# Swapping side chains on a minibinder for a PRC-barrel protein

The target was a PRC-barrel domain protein from Methanohalophilus.

Target sequence: MNGSAPKFLSASTIEKDKVEDLNGEDIGHIEELMIDLDFGTVAYAALSFKDKLFAVPWEALSLKEGEHRFVFHHDRSLLEESEGFDRDNWPLSNERKWLTDVYSKYGFAPYWEK

Starting binder: NLRRRRVIYRFKMTITLPDGTQLVLRIRAERPELTSEEKEEIKEKLESAGRSILRNLSQAPDASVEIEVVLEER

The two are predicted to dock like this:
Amino acid sequence: MNGSAPKFLSASTIEKDKVEDLNGEDIGHIEELMIDLDFGTVAYAALSFKDKLFAVPWEALSLKEGEHRFVFHHDRSLLEESEGFDRDNWPLSNERKWLTDVYSKYGFAPYWEK
Amino acid sequence: NLRRRRVIYRFKMTITLPDGTQLVLRIRAERPELTSEEKEEIKEKLESAGRSILRNLSQAPDASVEIEVVLEER
Repeated sequence: MNGSAPKFLSASTIEKDKVEDLNGEDIGHIEELMIDLDFGTVAYAALSFKDKLFAVPWEALSLKEGEHRFVFHHDRSLLEESEGFDRDNWPLSNERKWLTDVYSKYGFAPYWEK
Repeated sequence: NLRRRRVIYRFKMTITLPDGTQLVLRIRAERPELTSEEKEEIKEKLESAGRSILRNLSQAPDASVEIEVVLEER
């Protein structure tokens, strides 16, 4: 059912920001950042890995100093074992159940819970 | 009902790190037509999101980081 306006805003970088794993191997790039305006924070990054998109908590990424590169701070098996999504089948921005599962998978407390 | 007409707003956020590196983001917001006050509220929230982006990725103090958010009309 069509409902409320989306709570997340899509942000894209002008330059592709490549992502490496902990071994320094390229695994993909950041496709979009999804911003939760209500909290003034990043809800998740959409990481492009093997031609699929994966929701990743911002806390799982760090910026490599002096570069437009990020490091993914988990084993790539976390991505390989996830369903992922296609760009034309994006998760609805107003659903928190699936995002709660994402945060739990990465071992982080969701920013909207205490 | 005209007040519920949806408009695509585009914001540009430029985050300048202490080493001069810039992260430039384009934010697309599909919203009912916004008042000037609502546009400013969104800019403030985006600035907060920009600081959150940096605080999780960089150990640099907030005072050494510059964030600029501009609404680009379309």

Every structure and outcome here was computed rather than measured, so the effects are plausible but untested.

1. The Q22T variant's predicted affinity for the target was maintained. On the binder's second strand, glutamine and threonine alike only grazed the target's H68, so there was probably little to lose. The starting design remained the running best.

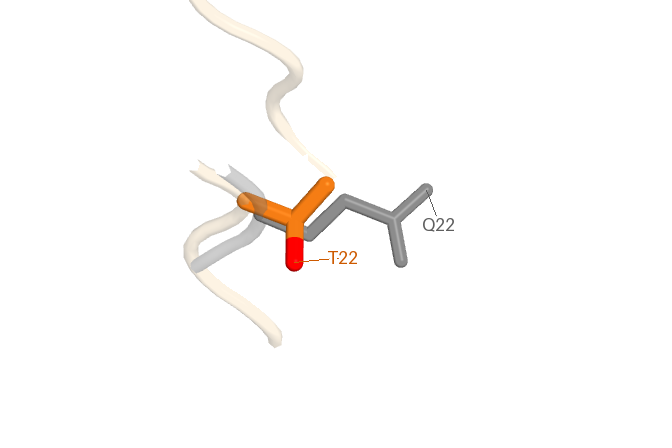
Q22T, with the old side chain gray and the new one orange; target residues, blue in close-ups, are too distant to appear here. Each close-up shows one of several predicted models, with close polar atoms joined by dashes; the text counts only contacts that most of the models share.

2. If I had to sum up the prediction for Q22Y, V24A and L25F in a word, it'd be neutral. Along the second strand, Y22 still only brushed the target's H68, and A24 kept the backbone hydrogen bond and packing with target I14. F25 lay against target A11, T13 and L33, as leucine had. These similar contacts fit the flat result, and the swaps were dropped.

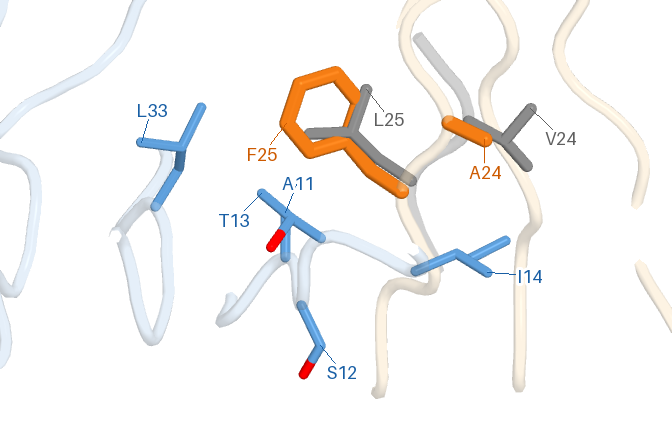
L25F and V24A beside target A11, S12, T13, I14 and L33.

3. Should K45Y be made, the prediction went, recognition of the target would deteriorate sharply. K45, on the binder's first helix, had rested against target L37. With tyrosine, the binder could not be placed reliably, leaving no new contacts to explain the loss. Lysine stayed.

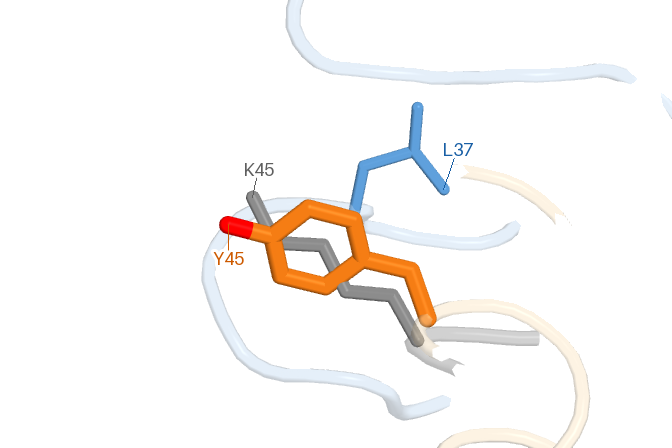
K45Y with target L37.

4. I'd call R6H neutral for predicted binding. This first-strand arginine had only skimmed target A5, and histidine made no lasting contact, suggesting a peripheral position. The swap was not kept.

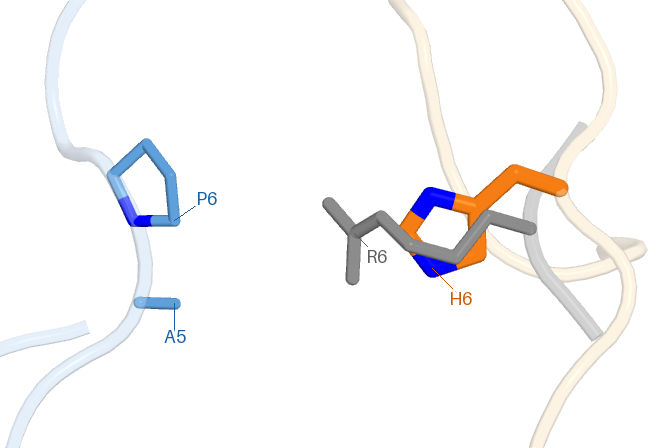
R6H near target A5 and P6.

5. Modelled binding with L57I held. The helix's L57 had touched target W58, L63 and F70, whereas isoleucine, which branches closer to the backbone, reached only L63. The contacts did not explain why this cost so little, and the running best was unchanged.

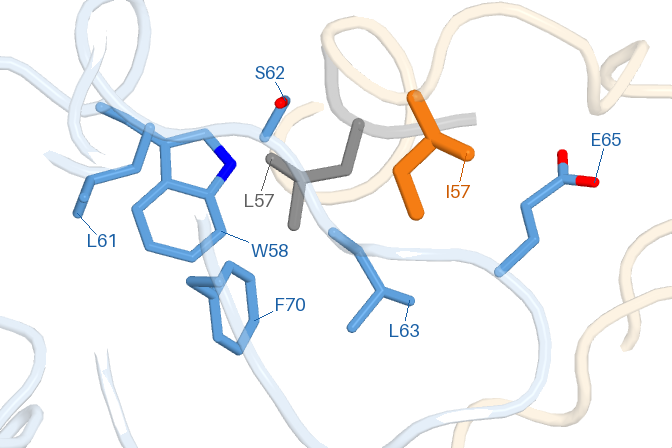
L57I among target W58, L61, L63 and F70.

6. The L25Y variant's predicted affinity increased. Tyrosine covered the same target residues as leucine: A11, T13 and L33. Elsewhere, binder K45 gained a hydrogen bond to the backbone of target D38 and binder I53 met target L33, while binder V24 and R26 let go of target I14. A ring with a polar tip may suit this partly polar patch, though the hydroxyl showed no hydrogen bond to the target. This design became the running best.

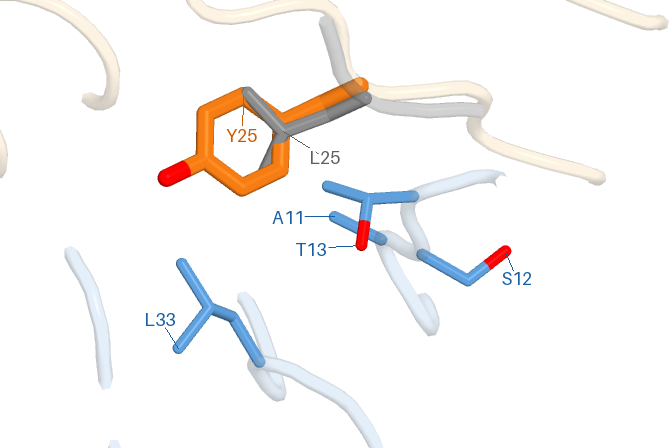
L25Y against target A11, S12, T13 and L33.

7. In a word, the forecast for T21E was neutral. On the second strand, threonine had leaned on target H68, while glutamate made only glancing contact with that residue and target G66. The swap was set aside.

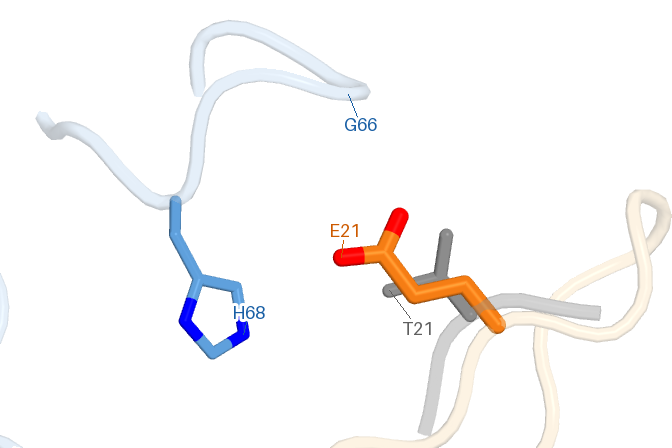
T21E near target G66 and H68.

8. With L17W, R26Y and K45I made together, recognition was expected to continue unaltered. On the first strand, W17 hardly reached target L63, much like leucine. Y26 kept the backbone bond to target S12 and added packing against target I14. I45 still touched target L37 but gave up the bond to D38, and binder I42 and L46 lost L37. Gains and losses may have cancelled, and none of the swaps was carried forward.

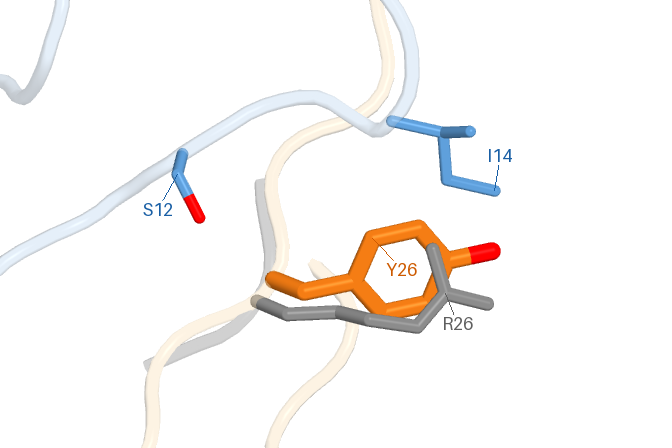
R26Y with target S12 and I14.

9. I'd call A49N a heavy loser for predicted binding. The helix's A49 had nestled against target I35 and T41, its backbone bonded to that of target G40. Asparagine kept the packing but bonded to the backbone of T41 instead. Binder K45 and S48 lost their bonds to target D38 and G40, and binder L46 left target I35. Despite some new strand contacts, the larger side chain probably unseated a close-fitting helix. Alanine stayed.

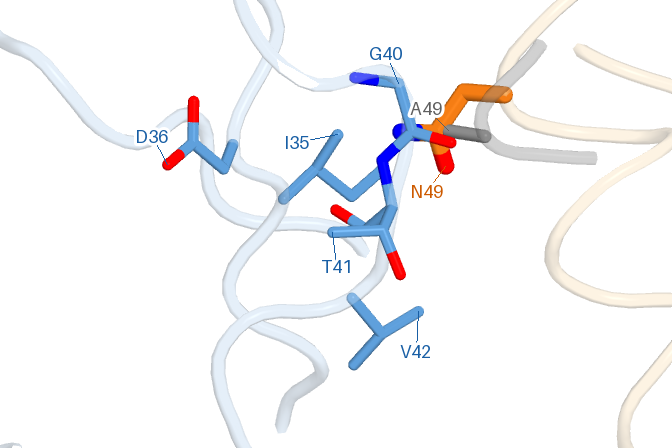
A49N amid target I35, D36, G40, T41 and V42.

10. Computed binding with Q22S, I42V and L46Y worsened. The backbone of S22 bonded to target H68, but on the helix V42 lost target L37, and Y46 traded target I35 and L37 for L9. The binder shifted, and its K45 and S48 lost their hydrogen bonds to the target. Disturbed hydrophobic packing was a plausible cause, though no single swap could be blamed. All were discarded.

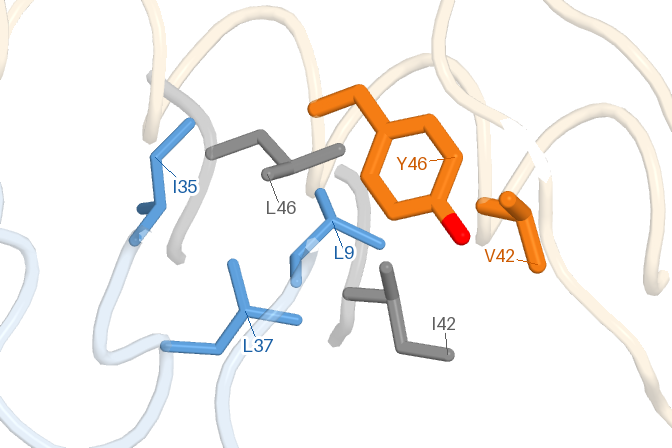
L46Y and I42V with target L9, I35 and L37.

11. The R26F variant's modelled affinity rose. Phenylalanine preserved the second strand's backbone bond to target S12 and added contact with target I14, while binder S52 gained a bond to the backbone of target V42. A nonpolar ring may be a better neighbor for isoleucine than a charged arginine is. R26F joined L25Y in the running best.

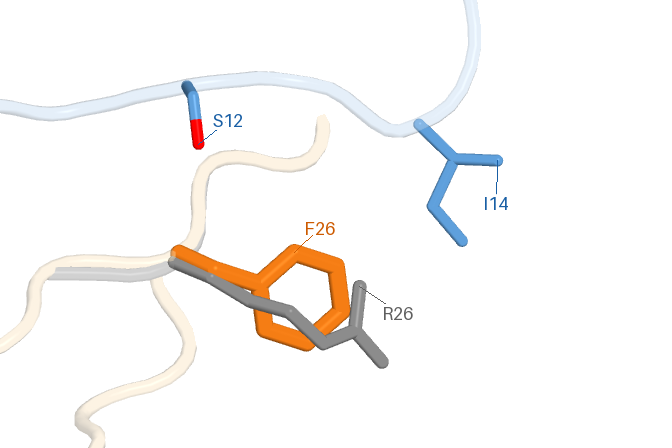
R26F beside target S12 and I14.

12. My word for the predicted effect of T21E on this new background would be neutral. Threonine had scarcely reached target H68, while glutamate both packed against it and formed a hydrogen bond. Such a bond may only repay the cost of taking polar groups out of water. The running best did not change.

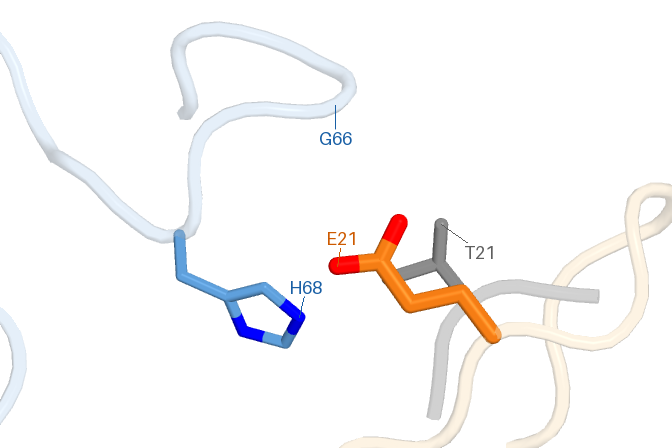
T21E alongside target G66 and H68.

13. Were F26K made, recognition was predicted to deteriorate. Lysine retained both the backbone bond to target S12 and contact with target I14, so merely touching I14 seemed insufficient. Binder S52 lost its bond to target V42, although binder N56 and L57 gained packing. A flexible, charged chain was perhaps a poor substitute for the ring, and F26 stayed.

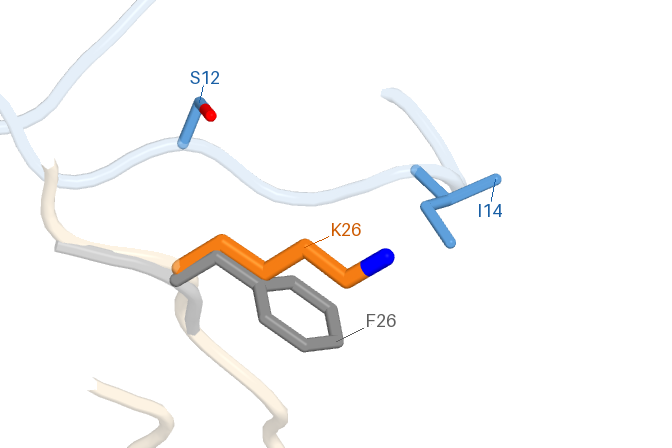
F26K with target S12 and I14.

14. I'd call the combination of Y25E, I27K and L46W a big loser for modelled binding. Binder Y25 had covered target A11, T13 and L33, binder I27 had met target L9 and A11, and binder L46 had met target I35 and L37. No dependable arrangement emerged for the variant. Putting charges on this largely hydrophobic surface and extra bulk on the helix could each have hurt. The design was dropped.

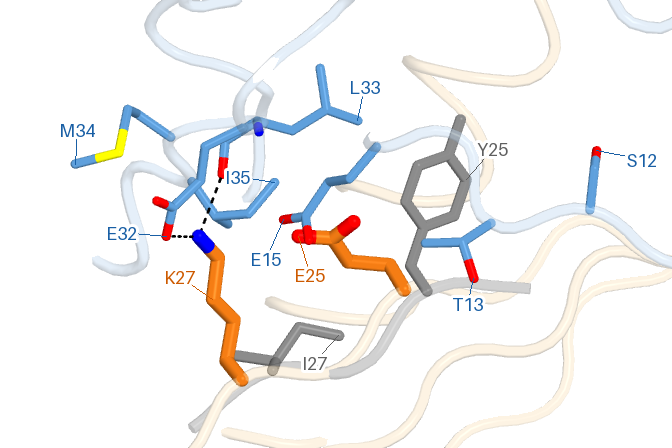
Y25E and I27K with target residues including S12, T13, L33 and I35.

15. Predicted binding with F26T weakened. The backbone bond to target S12 survived, but the packing against target I14 disappeared. Threonine generally suits strands, yet it was probably too short to replace the ring, so phenylalanine was retained.

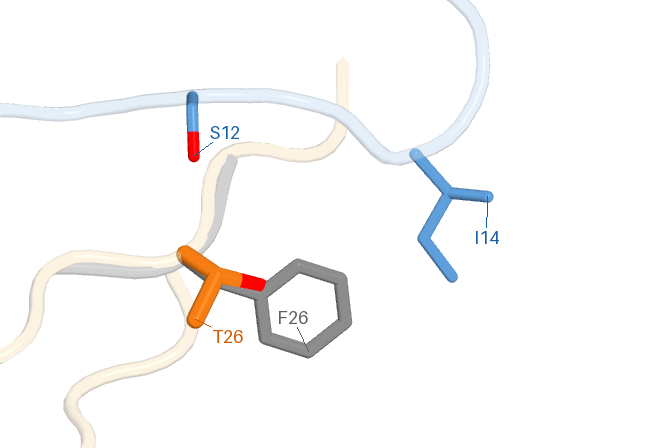
F26T near target S12 and I14.

16. For the variant with T21E, N56K and L57Y, computed affinity increased. E21 formed a hydrogen bond with target H68. On the helix, K56 kept asparagine's bonds to the backbone of target W58 and L61, and its longer chain also lay against target W58 and F70. Y57 kept leucine's contact with target L63, added F70 and bonded to target D17. Meanwhile, binder F26 lost target I14 and binder S52 lost target T41. Since T21E alone had been neutral, the helix swaps probably mattered, but their shares could not be separated. All three entered the running best.

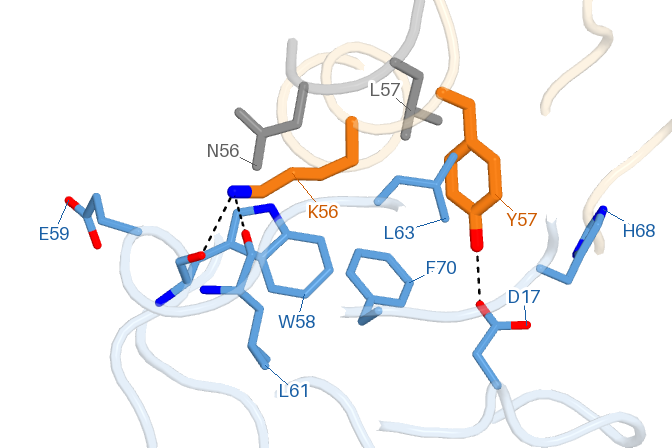
N56K and L57Y, with the old binder laid onto the new pose, among target D17, W58, L61, L63 and F70.

17. Summed up in a word, the prediction for E33R, E41R and I67V was neutral. These binder positions, in a loop, the first helix and the third strand respectively, had no persistent target contact before or after. That likely explained why even reversing charges did so little. The swaps were left out.

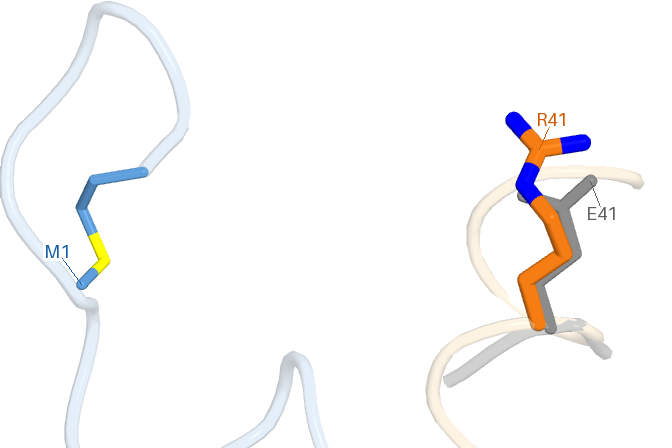
E41R with target M1.

18. With F26P in place, recognition was expected to deteriorate. Proline only grazed target S10, A11 and S12, and the backbone bond to S12 vanished, as did binder V24's bond to target T13. Proline lacks a backbone amide hydrogen and tends to distort strands, which probably spoiled the pairing. F26 stayed.

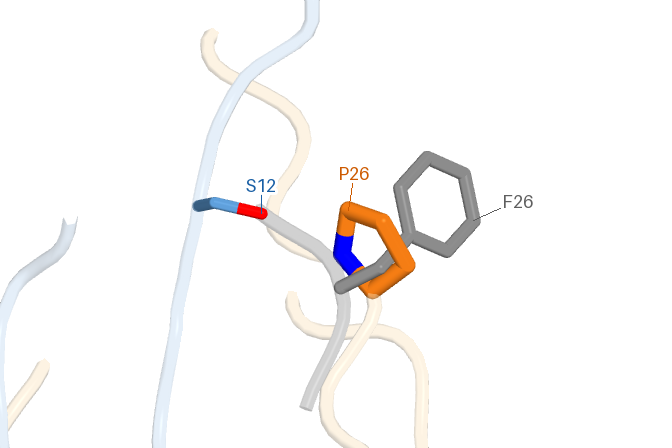
F26P beside target S12.

19. I'd call E40Q neutral for computed binding. Neither glutamate nor glutamine at this helix position engaged the target consistently, so the charge presumably mattered little. The running best stood.

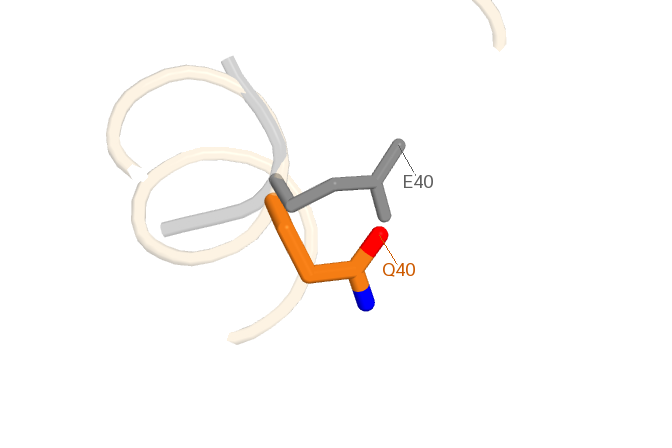
E40Q, with no target residue near enough to be drawn.

The best design overall was design 16, carrying T21E, L25Y, R26F, N56K and L57Y. It was predicted to bind far better than the starting design, and its interface was modelled with confidence.

Final binder: NLRRRRVIYRFKMTITLPDGEQLVYFIRAERPELTSEEKEEIKEKLESAGRSILRKYSQAPDASVEIEVVLEER

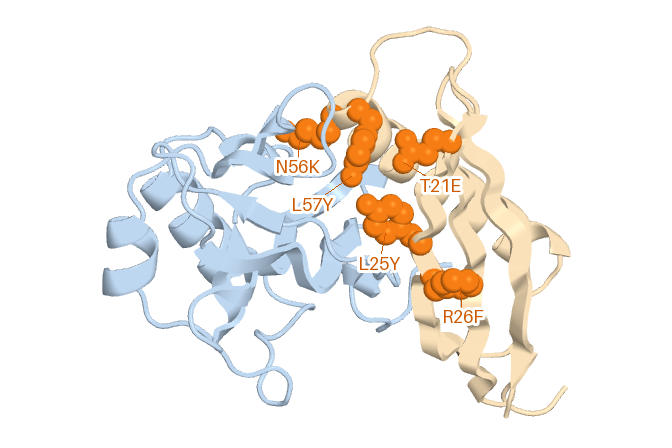
The final complex, with the target pale blue, the binder pale orange and the side chains that differ from the start as orange spheres.

The predictions favor a binder that meets this target with its second strand and first helix. On the strand, they favor tyrosine at 25 against target A11, T13 and L33, and phenylalanine at 26 with its backbone paired to target S12. Nonpolar I27 and A29 cover target L9 in the best design.

Along the helix, they favor keeping the aliphatic I42 and L46 by target L37, a small alanine at 49, and K45 and S48 bonded to the backbone of target D38 and G40. Binder I53 adds hydrophobic contact with target L33 and V42. Lysine at 56 and tyrosine at 57, favored as a set with E21, combine hydrogen bonds with packing around target W58, L63 and F70.

The predictions argue against tyrosine at 45, asparagine at 49, and lysine, threonine or proline at 26. They also disfavor the combinations that put a large ring at 46, including the one with charges at 25 and 27. Swaps at peripheral binder positions such as 6, 22, 33, 40, 41 and 67 offered no predicted gain.